Q: What is the target, and where is the site?

A: It is a chemotaxis protein from Weissella, possibly just one domain. The site spans helices that mix hydrophobic patches with acidic side chains. The binder is a 125-residue nanobody, numbered sequentially rather than by an antibody scheme. All structures here are modelled, so every effect on binding is a prediction, not a measurement.

Q: The target sequence is: MPKKKFITMQQYSVLLGGDIEAIEEAGNHVAPYFEKLDEAIKANRISELSDQEFLEIATEFENTVEVYQDVVEKLNRMSAPVRFIGAHKNIQQLFTAYTSATKMMADSLDTKTKQVELTAFKQSEKDQDVYLDKFFAQVRRIFTMGTK

The starting nanobody is: QVQLVESGGGVVQPGRSLRLSCAASGSTSRINYMGWYRQAPGKQRELVASINAVIGKPNYADSVKGRFTISRDNSKNTMYLQMNSLKPEDTAVYYCYALPRVPRFGISREGYNYWGQGTQVTVSS

The predicted pose of the binder on its target:
């Protein structure tokens, strides 16, 4: 097994940058599915989605949760440069919370009844927004400070 | 809402340089990508350069690699395109764009782009 006792900012930037790109790619992929459901919820027209469309949305949400869970595991295994140990722990915690919110949203979809548990859906939206904002703000700070 | 304002376009001779600026205002904390497209007369709009605003990673079209440099001033919410060794084929309207993060799932590719009004760059002998 490789030992990661020391990591340079350059090595860290490559690993963290890859994690950020994976997060952004997965979010970009699922966004049109989220938008279709959100529009249906706001219009009170979930019943107008076909069973196949609703199942596809739920499947894409679950696929996104899996990608985010993999990123959480990568963040947990990563070493950080000494000056960023605290910041790295903070982004671990923030993305874990964001992933949990994403799972709450995915779990709010009932494909057997084609219904959405709106309390959980709305709470998950709020939580996703807060934690993702804080996560990216801290990541931006790490990259800005790391290049100077 | 995000507003983008370009500046720095003009007329220059081949081999010279220009620096374009794109100032972003409004809800800018959610911008994850910024960049430049260009459109020459009779051609499709093409990507010139982009920067991941979160990690600072640039990307360049092959036609401009080594000549153009994209950068960002985090304190001013301003992106720059340094264009060196300009060629007549670089003549185009240059558009700044920004791709915001969708609050819940990251970046949407399909509907949340913001565009500037464009700035003309003309390279002529």
């Amino acid at each position: 097994m490789p030992k990661k006792k020391f990591i340079t900012m350059q090595q860290y930037s490559v690993l963290l940058g890859g994690d950020i790109e994976a997060i952004e790619e997965a979010g970009n992929h699922v966004a049109p599915y989220f938008e279709k459901l959100d529009e249906a919820i706001k219009a009170n027209r979930i019943s107008e989605l076909s069973d196949q469309e609703f199942l596809e949305i739920a499947t894409e949400f679950e696929n996104t949760v899996e990608v985010y869970q993999d990123v959480v595991e990568k963040l947990n295994r990563m070493s950080a440069p000494v000056r960023f140990i605290g910041a790295h722990k903070n982004i671990q915690q923030l993305f874990t919370a964001y992933t949990s919110a994403t799972k709450m949203m995915a779990d709010s979809l009932d494909t057997k009844t084609k219904q959405v548990e709106l309390t959980a859906f709305k709470q998950s939206e709020k939580d996703q927004d807060v934690y993702l904002d804080k996560f990216f703000a801290q990541v931006r700070r790490i990259f800005t400070m790391g290049t100077k | 809402q995000v507003q983008l304002v370009e500046s720095g376009g003009g007329v220059v001779q081949p081999g010279r340089s220009l620096r374009l600026s794109c100032a972003a205002s409004g809800s800018t904390s959610r911008i994850n990508y910024m960049g430049w497209y260009r459109q020459a007369p009779g051609k499709q709009r093409e990507l010139v350069a982009s920067i991941n605003a979160v990690i600072g990673k640039p990307n360049y079209a092959d036609s401009v690699k080594g000549r153009f440099t994209i950068s960002r001033d985090n304190s001013k919410n301003t992106m720059y395109l340094q264009m060196n060794s300009l060629k007549p084929e670089d003549t185009a309207v240059y558009y700044c764009y920004a791709l915001p993060r969708v609050p819940r799932f990251g970046i949407s590719r399909e509907g949340y782009n913001y565009w500037g009004q464009g700035t003309q760059v003309t390279v002529s002998s």

What happens with the binder replacements Y33G and P103D?

A: The variant is a poorer predicted binder than the start. In CDR1, Y33 hydrogen-bonds to and packs against target E24, contacts glycine loses. In CDR3, P103 rests on target D129, where aspartate probably brings charge repulsion. Either replacement could be responsible.

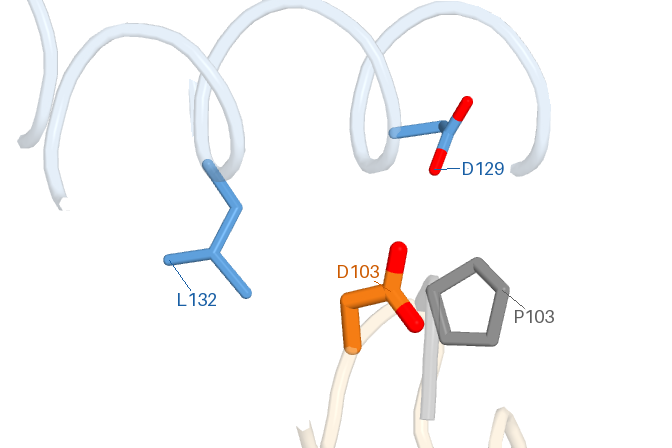
P103D near target D129 and L132, with the old side chain gray, the new one orange and target residues blue. Only one of the repeated predictions is pictured each time, with dashes for its possible hydrogen bonds; only those that persist from model to model count as bonds in the text.

Q: What about I55F with E110F?

A: This is expected to be a much weaker binder, with no reliable pose. I55 in CDR2 nestles against target G17, I20, E21 and F143, where a ring may not fit. E110 in CDR3 has no lasting contact, but its replacement could also matter.

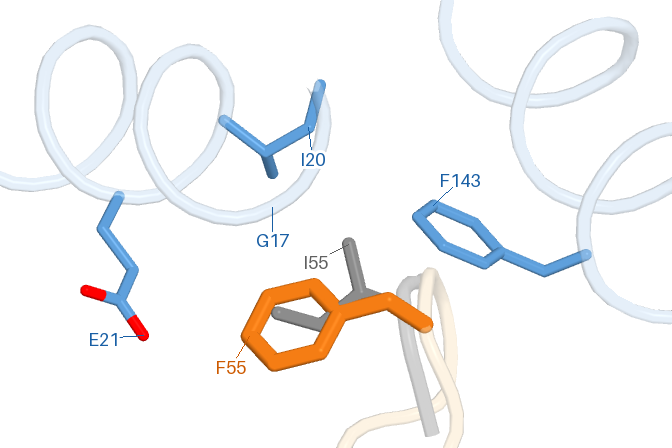
I55F with target G17, I20, E21 and F143.

Q: And V102L with R109A?

A: The result is a poorer predicted binder. Neither original CDR3 residue holds the target steadily. Leucine only grazes target L132, alanine adds nothing, and binder P103 loses its packing on target D129. These contacts leave the cause unclear.

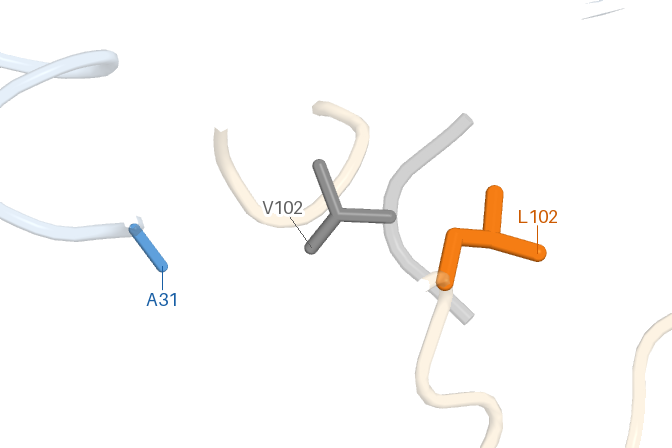
V102L beside target A31.

Q: How do V102I and P103V fare?

A: They give a poorer predicted binder. Isoleucine brushes target E24, N28 and L132, while valine leaves target D129 and skims A31. The pose shifts, and binder R104 loses its packing on target F34 and its backbone hydrogen bond to Y98. Proline's rigidity may help position this loop.

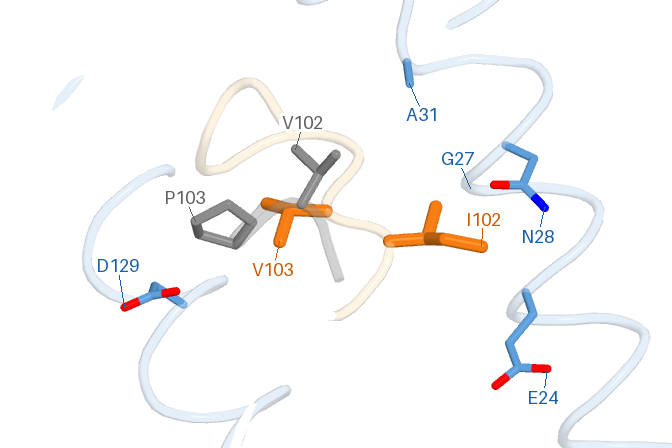
P103V and V102I with target E24, N28, A31 and D129.

Q: What do V54E and S108E do?

A: A much weaker binder is expected, and its placement is uncertain. V54 in CDR2 sits on target I20, F136 and V139, a hydrophobic patch that probably disfavors charge. S108 in CDR3 has no stable contact, but glutamate there adds negative charge near an acidic site.

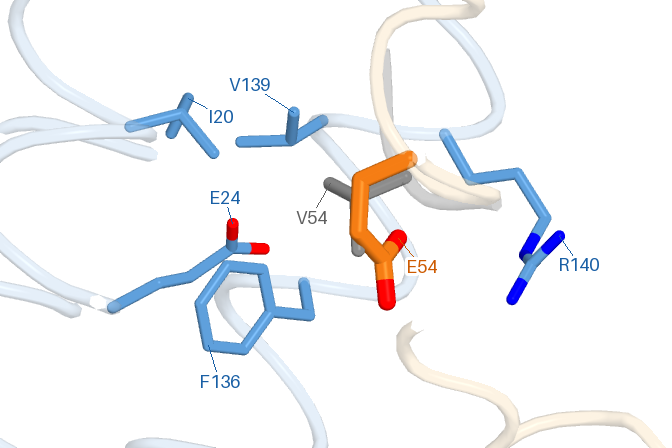
V54E with target I20, F136 and V139.

Q: What about I55N with Y112N?

A: This is a far poorer predicted binder, without a dependable pose. Polar asparagine plausibly cannot replace isoleucine's packing on target I20 and F143. Y112 in CDR3 makes no steady contact, though it might support the loop.

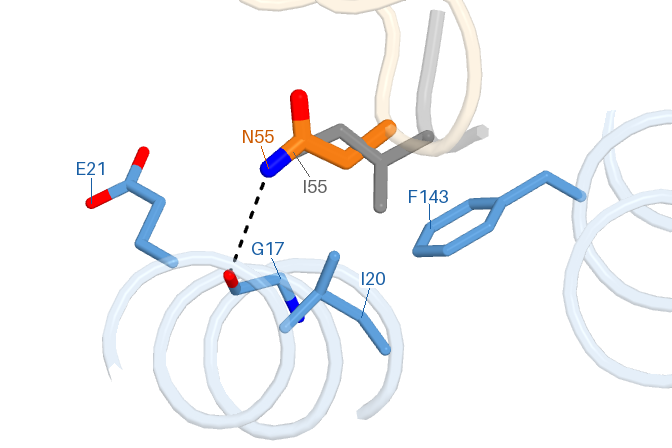
I55N with target G17, I20, E21 and F143.

Q: And N52H with V54R?

A: The variant is expected to be a far weaker binder, and no pose is convincing. N52 in CDR2 hydrogen-bonds to target E24, a geometry histidine may not match. Arginine brings bulk and charge where valine meets the hydrophobic patch.

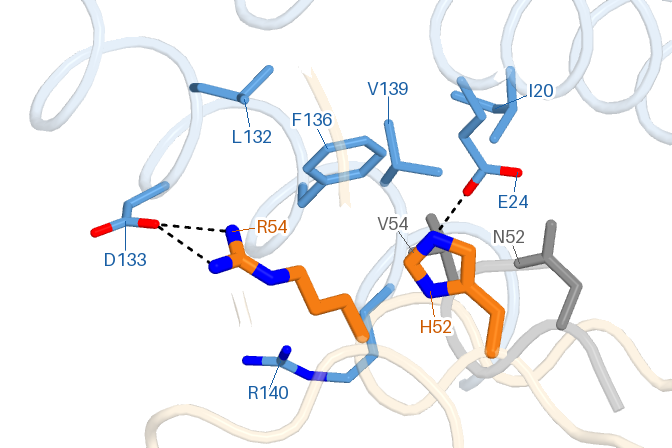
V54R and N52H with target I20, E24, F136 and V139.

Q: How do Y33F and V54I fare?

A: They make a better predicted binder, which becomes the running best. Phenylalanine gives up the hydrogen bond to target E24 but keeps the packing, suggesting the hydroxyl is dispensable. Isoleucine keeps valine's contacts with target I20, F136 and V139, perhaps filling the patch more fully. Neither replacement can be credited alone.

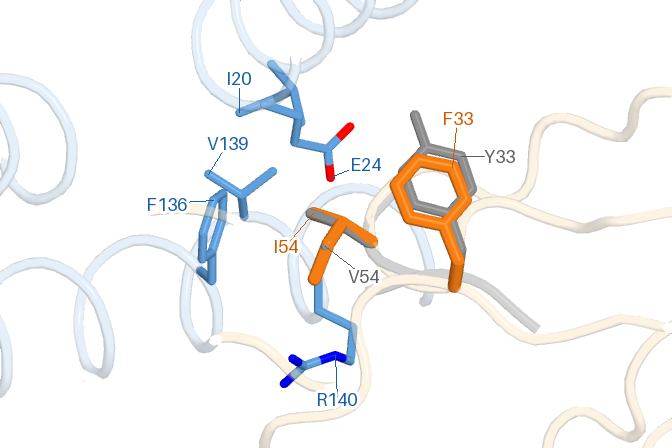
V54I and Y33F with target I20, E24, F136 and V139.

Q: What follows from G56L and V102L on that design?

A: This is expected to be a stronger binder, and both replacements carry forward. Previously without steady contacts, position 56 in CDR2 now grazes target F143 and T147, and position 102 grazes target E35. Binder R104 gains packing on target Q128 and D129, although binder I54 loses target I20. V102L also appeared in a poorer variant, so its own contribution is unresolved.

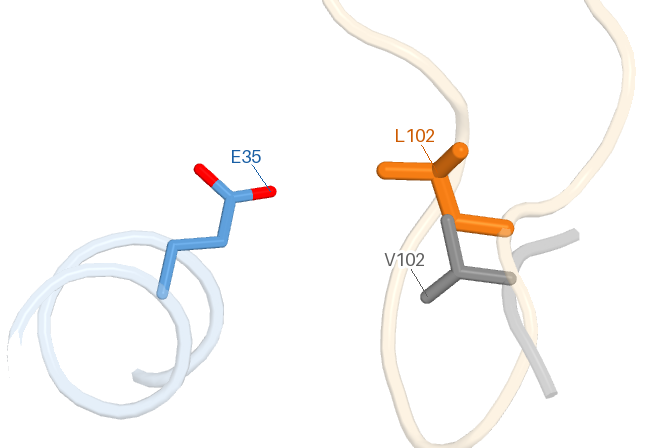
V102L beside target E35.

Q: What about F105Y with R109L?

A: The variant is a poorer predicted binder than the running best. F105 in CDR3 lies among target V30, F34, T102 and M105. Tyrosine keeps those contacts, but its hydroxyl may suit this largely nonpolar pocket badly. L109 merely brushes target E35, and binder R104 loses its salt bridge to target D129.

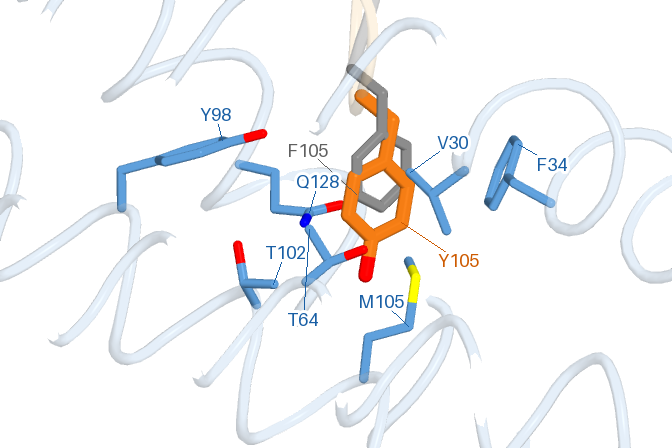
F105Y with target V30, F34, T102 and M105.

Q: And R30H with R104S?

A: A weaker binder is expected. R30 in CDR1 forms a salt bridge with target D133, which histidine hardly reaches. R104 pairs with target E125 and D129, and serine loses those bridges despite hydrogen-bonding to target Q128. Losing positive charge against this acidic stretch is the likely cost.

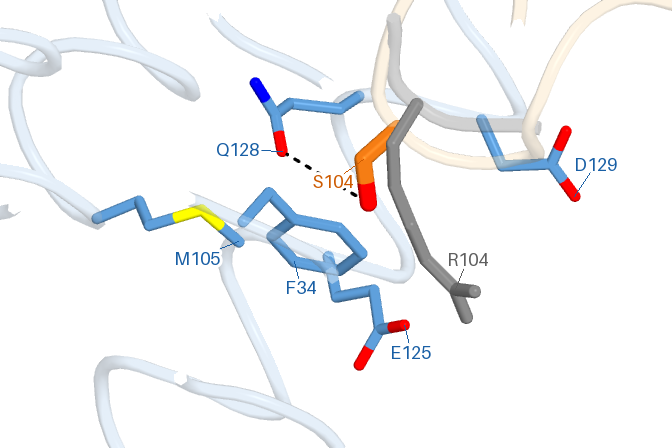
R104S with target F34, E125, Q128 and D129.

Q: What do N32L and P100K do?

A: They yield a better predicted binder, the new running best. In CDR1, leucine trades asparagine's hydrogen bond to target E24 for packing on E24 and F136. Binder I54 regains target I20, and binder L102 settles against target A31 and E35. Position 100 in CDR3 has no steady contact either way. Broader packing may help, as may lysine's charge near an acidic surface.

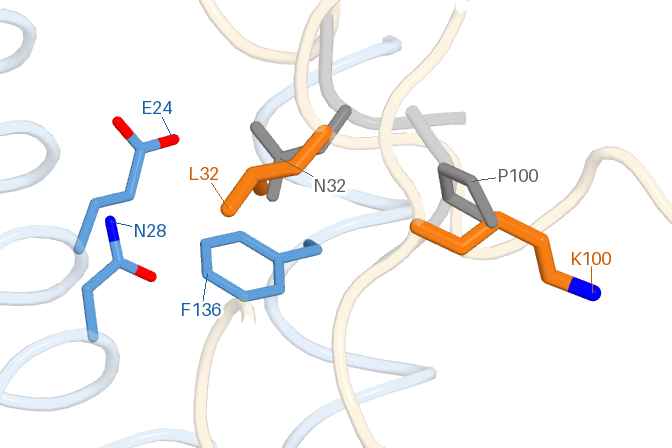
N32L and P100K with target E24, N28 and F136.

Q: How about N52D with F105H?

A: This is a far poorer predicted binder, lacking a trustworthy pose. Aspartate puts a negative charge where asparagine hydrogen-bonds to target E24, and histidine makes the pocket-filling ring smaller and more polar. Both are plausible liabilities.

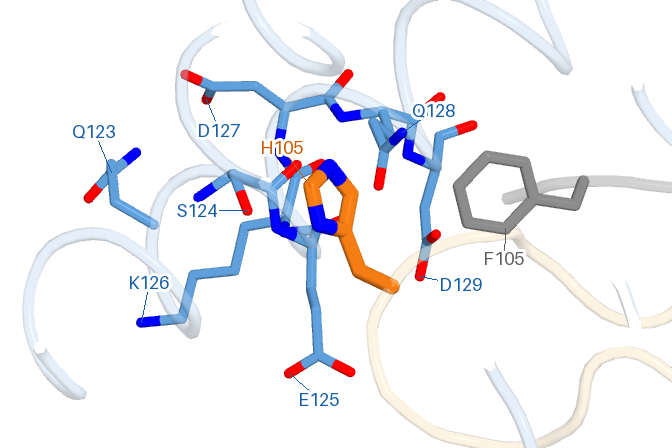
F105H, with the variant laid onto the earlier design's pose, near target E125, Q128 and D129.

Q: And P103R with G106L?

A: The variant is expected to be a much weaker binder. Arginine leaves target D129 for salt bridges with E35 and D38, but also approaches positively charged K42. Leucine packs on target A31 and F34, losing glycine's backbone hydrogen bond to target G27. The pose shifts and binder R30 loses target D133, so the new contacts seem to come at the expense of loop fit.

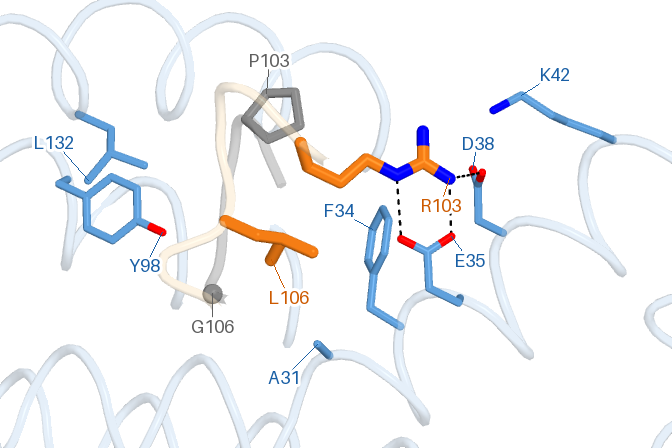
P103R and G106L with target A31, F34, E35, D38 and K42.

Q: What happens with R104Y and F105Y?

A: A far poorer predicted binder results. Y104 still packs on target F34 and Q128 but loses arginine's salt bridges and the backbone bond to target Y98. Y105 loses phenylalanine's pocket contacts, and binder G106 and I107 lose backbone bonds to target G27 and N28. The loop appears to be unseated.

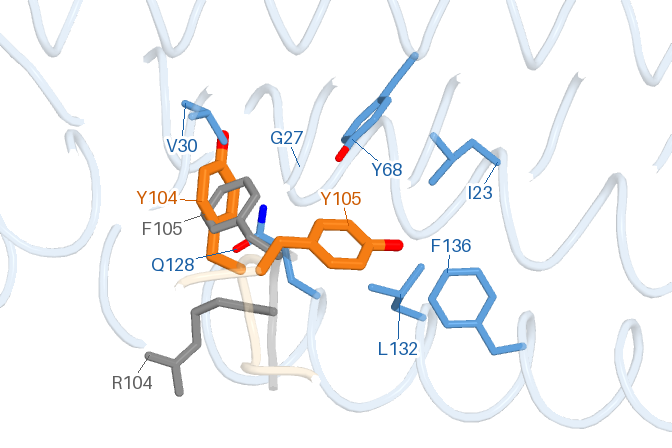
F105Y and R104Y with target G27, V30, Y68, Q128 and L132.

Q: What about R30N with F105V?

A: Expect a much weaker binder. Asparagine cannot keep the salt bridge to target D133. Valine retains target F34 and M105 but loses V30 and T102, probably underfilling the pocket. Binder L102 also loses its packing.

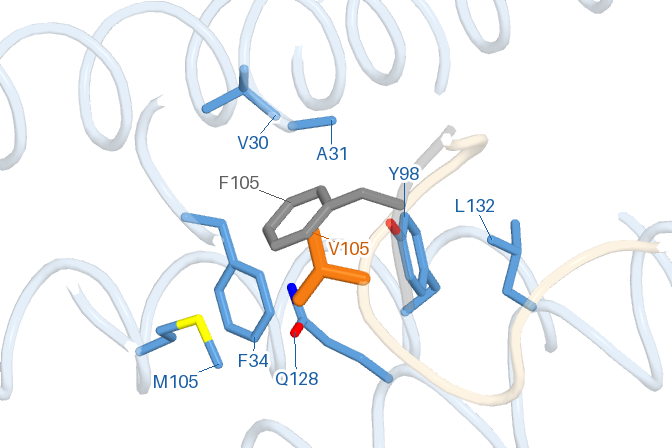
F105V with target V30, F34 and M105.

Q: And I55R with G106S?

A: This is a much poorer predicted binder, with no credible pose. Arginine may be too long and charged for isoleucine's place against target I20 and F143. Serine could disturb the close backbone approach to target G27.

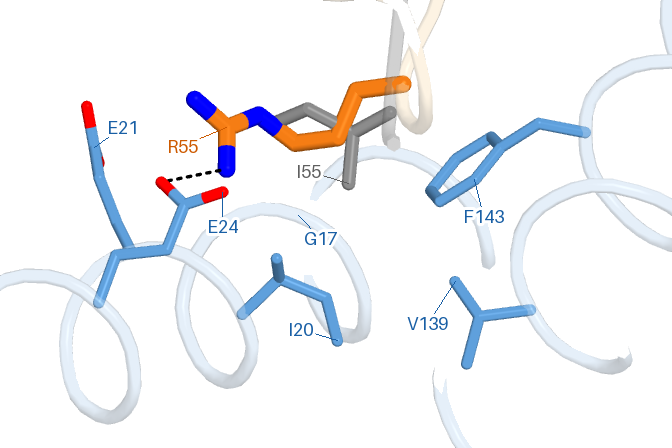
I55R with target G17, I20, E21 and F143.

Q: How do A53H and R104V fare?

A: The variant is expected to be a weaker binder. In CDR2, histidine packs on and hydrogen-bonds to target R140, which alanine scarcely touches. Valine keeps some packing but loses arginine's salt bridges to target E125 and D129 and the backbone bond to Y98. That loss probably outweighs any gain.

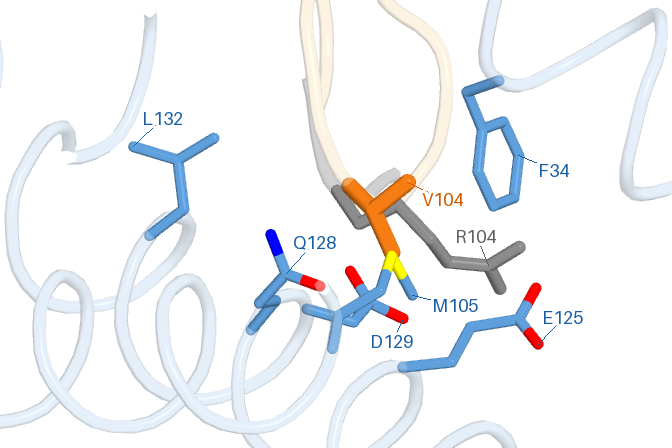
R104V with target F34, E125, Q128 and D129.

Q: Which design is best overall?

A: The one carrying N32L, Y33F, V54I, G56L, P100K and V102L. It is a far better predicted binder than the start, with a confidently modelled interface.

Its sequence is: QVQLVESGGGVVQPGRSLRLSCAASGSTSRILFMGWYRQAPGKQRELVASINAIILKPNYADSVKGRFTISRDNSKNTMYLQMNSLKPEDTAVYYCYALKRLPRFGISREGYNYWGQGTQVTVSS

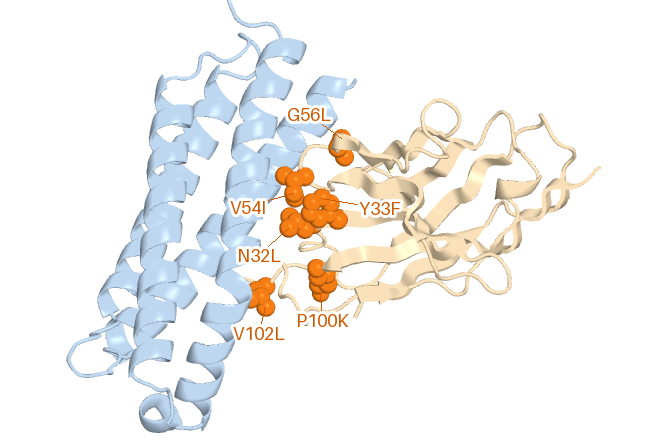
The final complex, with the target pale blue, the binder pale orange and side chains that differ from the start as orange spheres.

Q: What does this target want from a binder?

A: Since the replacements come in pairs, preferences at single positions are inferences. The predictions favor aliphatic side chains at binder positions 32, 54 and 55, covering the patch around target I20, F136, V139 and F143, with neutral N52 hydrogen-bonding to target E24. They favor phenylalanine at binder position 105, against target V30, F34, T102 and M105. Binder arginines 30, 101 and 104 supply the charge to pair with target D133, E125 and D129, while binder P103 and G106 appear to keep CDR3 seated.

The predictions argue against charge at binder position 54, polar or bulkier residues at 55, smaller or more polar ones at 105, acids facing target acids, and giving up R30 or R104.